# Mutating a minibinder against a Toprim domain protein

The target is a Toprim domain-containing protein from Thermoplasmata.

Target sequence: MDCKGAVEELERAIEDLKERNRDTPILVEGEKDVKALHALGITGTILTVYRGKEIANMCDDIASRYREIILLTDWDSEGWYLFRRIEKNLSGRTRCIADYRLIFAKNAMVKDVESLPSFLSTLHAKMRGERKFDE

Starting binder: SEEEKRREKEFKKAHDALWDARFYLNDLSDEIAEKNPAEAEKAAETVTELERIVVEALQSADSDDPDDLKEIKELHALVDKARKEFEEILAAS

Every structure here is predicted, and every verdict on binding is computed from those structures rather than measured.

## Trial 1: Glu8Leu

Glu8, on the binder's first helix, rests against target Tyr81. With Glu8Leu in place, predicted binding rises. Leucine keeps that contact, and the backbone of binder Ala61 gains hydrogen bonds to target Trp80 and Arg84. A hydrophobic side chain probably suits the aromatic ring better than a charged one. This variant becomes the parent, the design that subsequent mutations are made on and compared with.

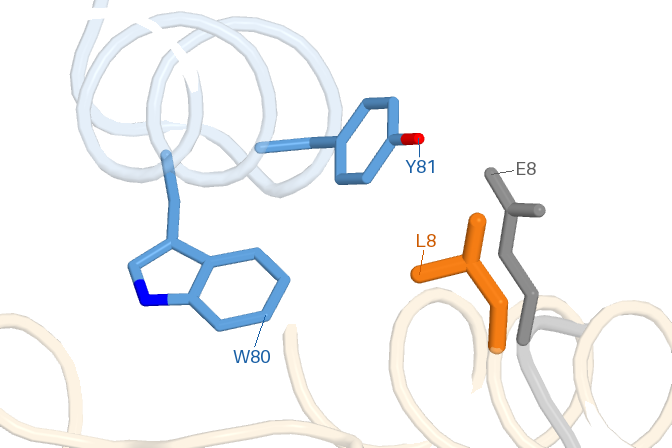
Glu8Leu beside target Trp80 and Tyr81, with the old side chain gray, the new one orange and target residues blue. Each close-up shows one of several predicted models, with close polar atoms joined by dashes; the discussion ignores those that don't recur across predictions.

## Trial 2: Lys12Ser

One turn along, Lys12 lies against target Ser77, Glu78 and Tyr81, forming a salt bridge with Glu78. Lys12Ser leaves a much weaker predicted binder, and the parent stays. Serine only grazes Ser77, and binder Asp16, Trp19 and Glu56 also lose contacts. This particular parent seems to depend on lysine's reach and charge.

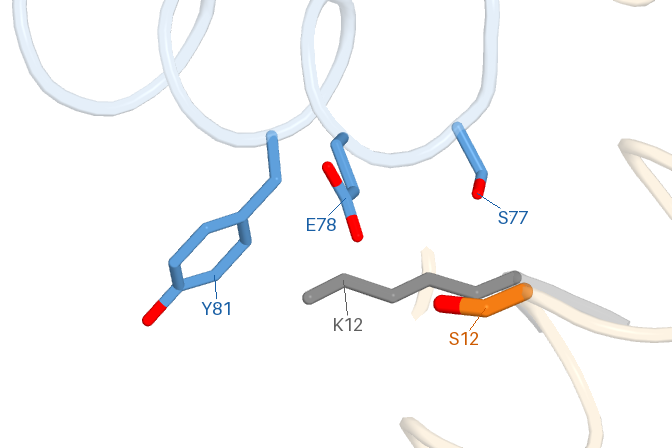
Lys12Ser with target Ser77, Glu78 and Tyr81.

## Trial 3: Glu51Pro and Leu58Arg

On the binder's second helix, Glu51 touches target Met109, while Leu58 hydrogen-bonds through its backbone to target Trp80. The modeled complex suggests that Glu51Pro with Leu58Arg loosens binding, so neither is kept. Arg58 retains the backbone bond, but Pro51 only brushes target Lys106 and Met109. Proline may distort the helix, though the two effects cannot be separated.

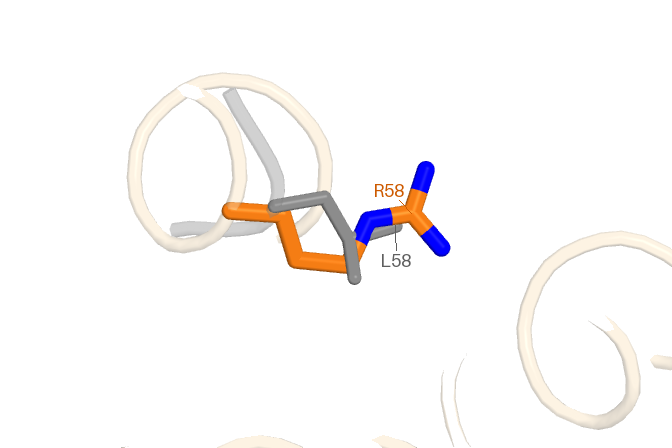
Leu58Arg, with no target residue near enough to draw.

## Trial 4: Glu51Asp and Gln59Val

Glu51Asp shortens the side chain beside target Met109. Gln59Val replaces a second-helix glutamine that contacts target Phe83 and Leu102 and hydrogen-bonds to Arg101 and the Ala98 backbone. With both in place, predicted binding falls sharply, and the pair is dropped. Asp51 hardly reaches Met109, and Val59 keeps only Leu102. Lost reach at either position could be responsible.

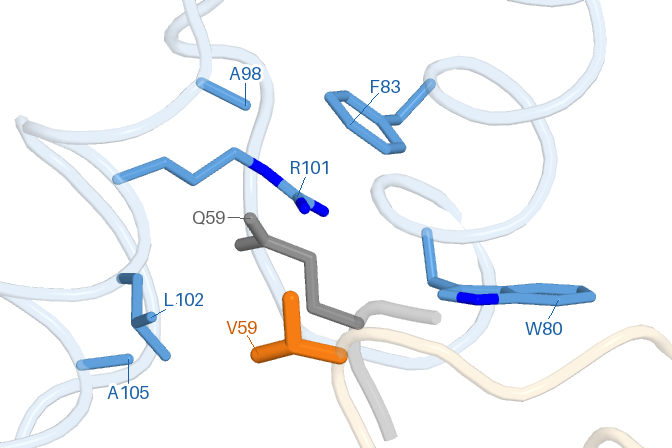
Gln59Val among target Phe83, Ala98, Arg101 and Leu102.

## Trial 5: Val55Leu

Binder Val55 sits against Ala105 and Lys106 on a target helix. Val55Leu makes the design a far weaker binder in the prediction and is discarded. Leucine holds Lys106 but loses Ala105, while binder Asp16, Asn26 and Glu51 lose contacts too. The space is probably too tight for leucine, which would push the surfaces apart.

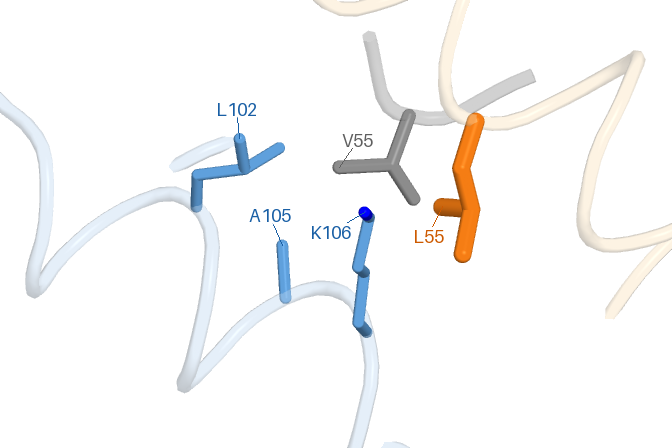
Val55Leu facing target Leu102, Ala105 and Lys106.

## Trial 6: Gln59Pro

Gln59Pro replaces the glutamine that links the binder to target Phe83, Ala98, Arg101 and Leu102. The model suggests much looser binding, so the parent stands. The resulting pose is too uncertain to read contacts from. Proline cannot make glutamine's side-chain hydrogen bonds, and it may also disrupt the helix.

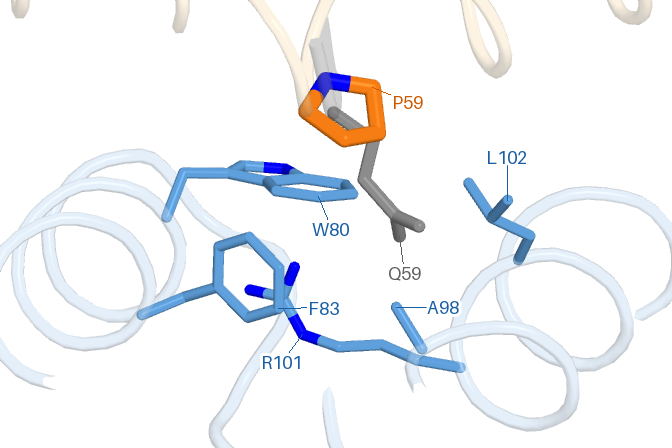
Gln59Pro with target Trp80, Phe83, Ala98, Arg101 and Leu102.

## Trial 7: Glu51Gln

Glu51Gln swaps the acid resting on target Met109 for an amide of similar size. With it in place, predicted binding rises, making this the new parent. Gln51 keeps Met109 and adds a hydrogen bond to the backbone of target Lys106. Binder Ala44 and Arg52 also meet target Met1 and Lys106, respectively. The likely advantage is that an amide can donate a hydrogen bond to a backbone carbonyl, which a carboxylate cannot.

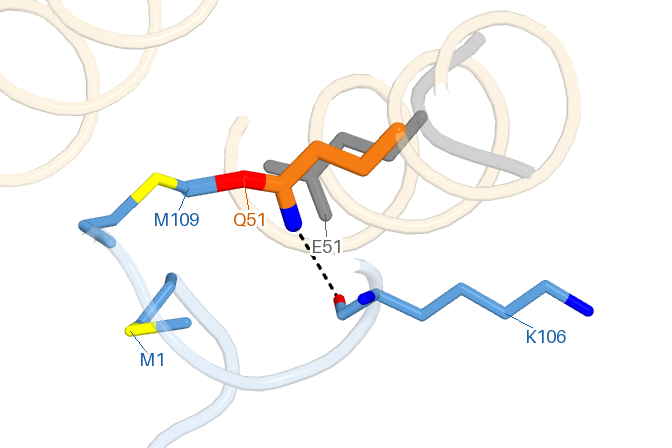
Glu51Gln near target Met1, Lys106 and Met109.

## Trial 8: Glu34Tyr and Glu56Tyr

Glu34, on the first helix, has no lasting contact with the target. Glu56, on the second, touches target Leu102 and forms a salt bridge with Lys106. Glu34Tyr and Glu56Tyr leave a roughly equal predicted binder, and neither carries forward. Tyr34 stays unengaged, and Tyr56 keeps only Leu102. The salt bridge may be dispensable, or offset by a new hydrogen bond from binder Ser29 to target Met1.

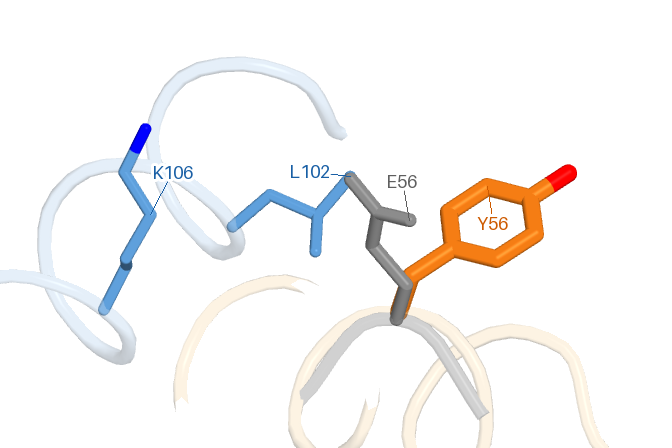
Glu56Tyr beside target Leu102 and Lys106.

## Trial 9: Asp16Ser and Gln59Tyr

First-helix Asp16 hydrogen-bonds to the side chain and backbone of target Ser77, while binder Gln59 bonds to target Ala98 and Arg101. The modeled complex suggests that Asp16Ser with Gln59Tyr greatly loosens binding, and both are set aside. Ser16 bonds to Ser77 only through its own backbone. Tyr59 still touches target Phe83 and Leu102 and makes a backbone bond to Arg84, but glutamine's bonds are gone. Disrupting either polar site could explain the drop.

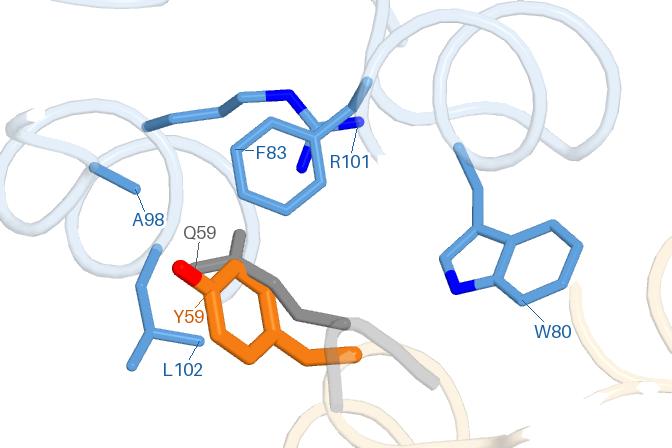
Gln59Tyr among target Phe83, Ala98, Arg101 and Leu102.

## Trial 10: Arg52Ser

Arg52, on the second helix, leans on target Lys106. With Arg52Ser in place, predicted binding stays about level, and the parent is unchanged. Serine hydrogen-bonds to the same lysine, apparently an even trade.

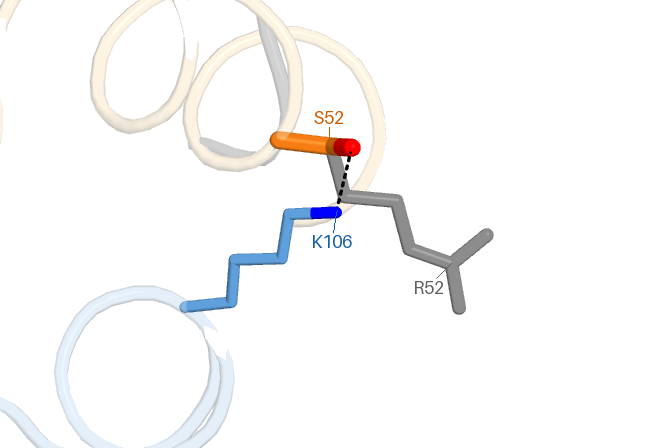
Arg52Ser next to target Lys106.

## Trial 11: Val47Tyr

Earlier on that helix, Val47 just skims target Met109. Val47Tyr gives about as good a predicted binder and is not kept. Tyrosine also only skims Met109. Changes elsewhere may cancel out: binder Asp62 gains a salt bridge to target Lys88, while binder Asp30 loses its bridge to target Lys126.

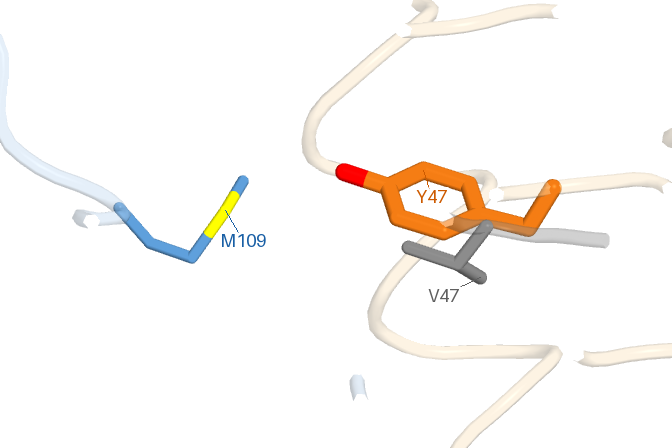
Val47Tyr near target Met109.

## Trial 12: Arg22Ile and Val55Ala

First-helix Arg22 touches target Met109 and hydrogen-bonds to the Ala105 backbone. Binder Val55 meets target Ala105 and Lys106. The model suggests that Arg22Ile with Val55Ala tightens binding, and both join the parent. Ile22 keeps Met109 without the hydrogen bond, and Ala55 keeps valine's partners. Binder Trp19 now reaches Ala105 and bonds to the backbone of target Trp75. Smaller side chains may let the helices settle closer, but neither mutation can be credited alone.

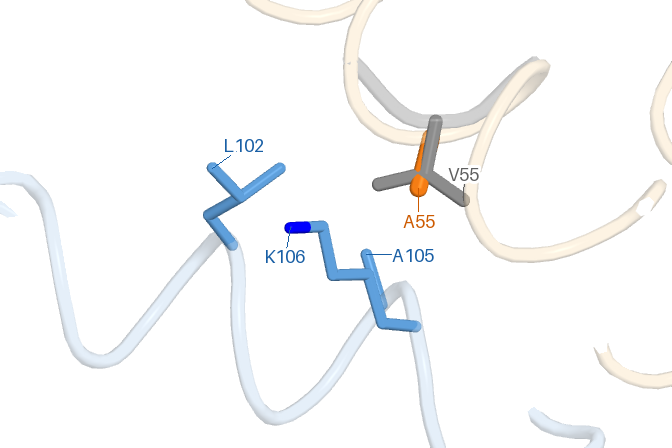
Val55Ala facing target Leu102, Ala105 and Lys106.

## Trial 13: Ala44Gln

Ala44, on the second helix, touches target Met1. With Ala44Gln in place, computed binding holds roughly steady, so alanine stays. Glutamine touches Met1 too, although binder Ser29 loses its bond there. The end of the target chain probably has room for either size.

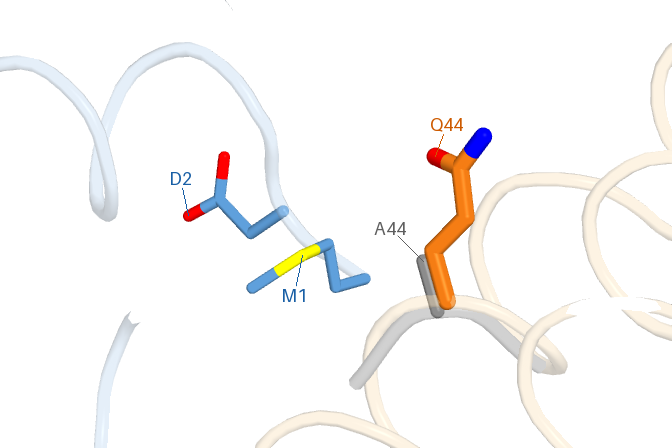
Ala44Gln beside target Met1 and Asp2.

## Trial 14: Leu58Phe

Binder Leu58 has a backbone hydrogen bond to target Trp80. Leu58Phe leaves a comparable predicted binder and is not adopted. Phenylalanine makes the same bond and adds nothing, likely because the side chain lies away from the target.

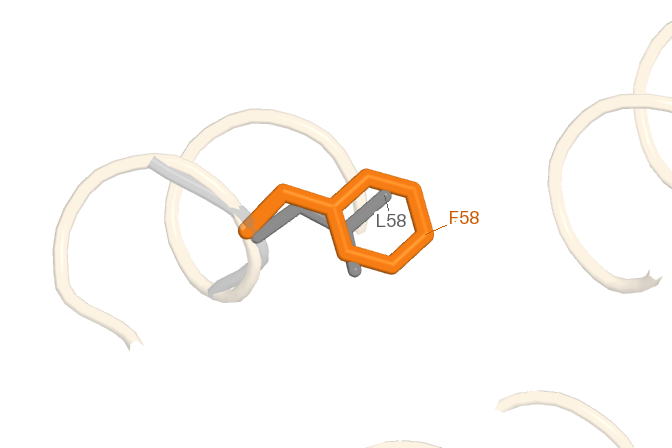
Leu58Phe, with no target residue close enough to show.

## Trial 15: Lys12Ser and Glu56Ala

Binder Lys12 and Glu56 form salt bridges with target Glu78 and Lys106, respectively. The modeled complex suggests that Lys12Ser with Glu56Ala hardly changes binding, and the parent remains. Both bridges vanish: Ser12 grazes target Ser77, and Ala56 brushes target Leu102 and Lys106. The contacts do not explain why Lys12Ser is tolerated here but costly in trial 2. The mutations kept since then, or Glu56Ala itself, may compensate.

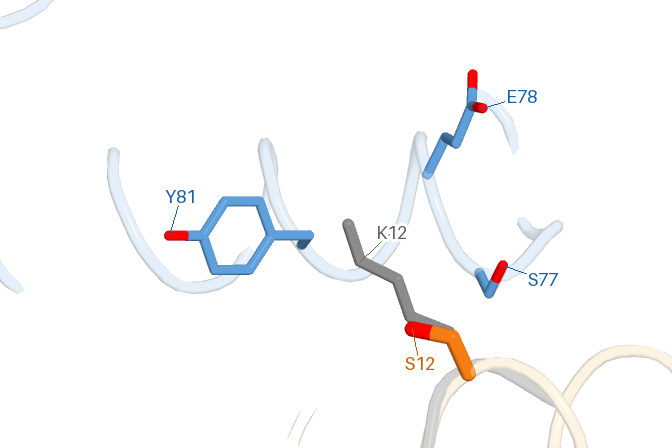
Lys12Ser alongside target Ser77, Glu78 and Tyr81.

## Trial 16: Glu56Asp

Glu56Asp shortens the binder's acid that pairs with target Lys106. With it in place, predicted binding stays about level, and the parent keeps glutamate. Aspartate makes only faint contact with target Leu102 and Lys106, again suggesting that this salt bridge contributes little.

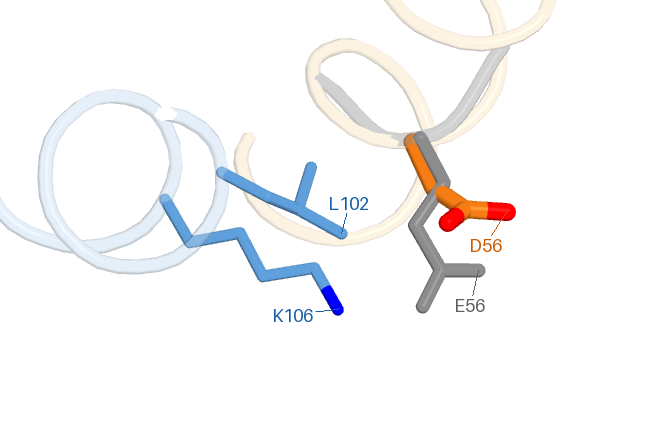
Glu56Asp near target Leu102 and Lys106.

## Glu8Leu, Arg22Ile, Glu51Gln and Val55Ala together

The top-ranked variant is the one from trial 12. It carries these four mutations and is predicted to bind far better than the start, with a confidently modeled interface.

Final binder: SEEEKRRLKEFKKAHDALWDAIFYLNDLSDEIAEKNPAEAEKAAETVTELQRIVAEALQSADSDDPDDLKEIKELHALVDKARKEFEEILAAS

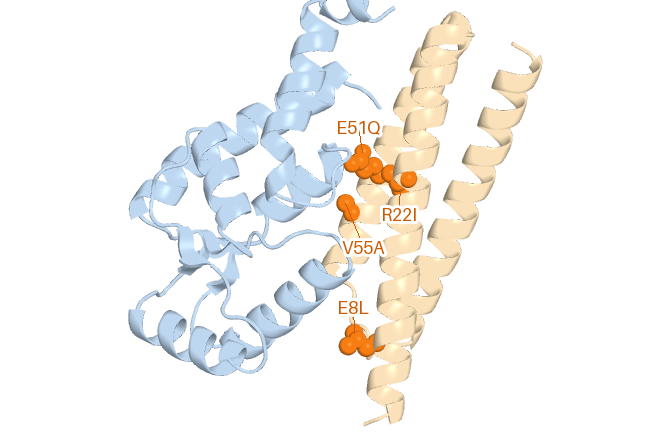
The final complex, with the target pale blue, the binder pale orange and the mutated side chains as orange spheres.

## What this target wants

On the binder's first helix, the predictions favor hydrophobic side chains, Leu8 and Phe11, over the target's Trp80 and Tyr81 patch. Binder His15 and Asp16 engage target Ser77, while the aromatic Trp19 and Phe23 cover the target loops around Trp75 and Met109 to Lys111. Of these, only position 8 is tested alone. Binder Lys12 is worth keeping opposite target Glu78, although its importance depends on context.

On the second helix, the predictions favor glutamines at 51 and 59, long neutral side chains that can bond to the target's backbone. Between them, position 55 should stay small, with alanine doing well alongside Ile22.

Positions 34, 44, 47, 52 and 56 tolerate the substitutions tried, and 58 accepts phenylalanine. The predictions argue against extra bulk at 55, proline within the second helix and replacing Gln59.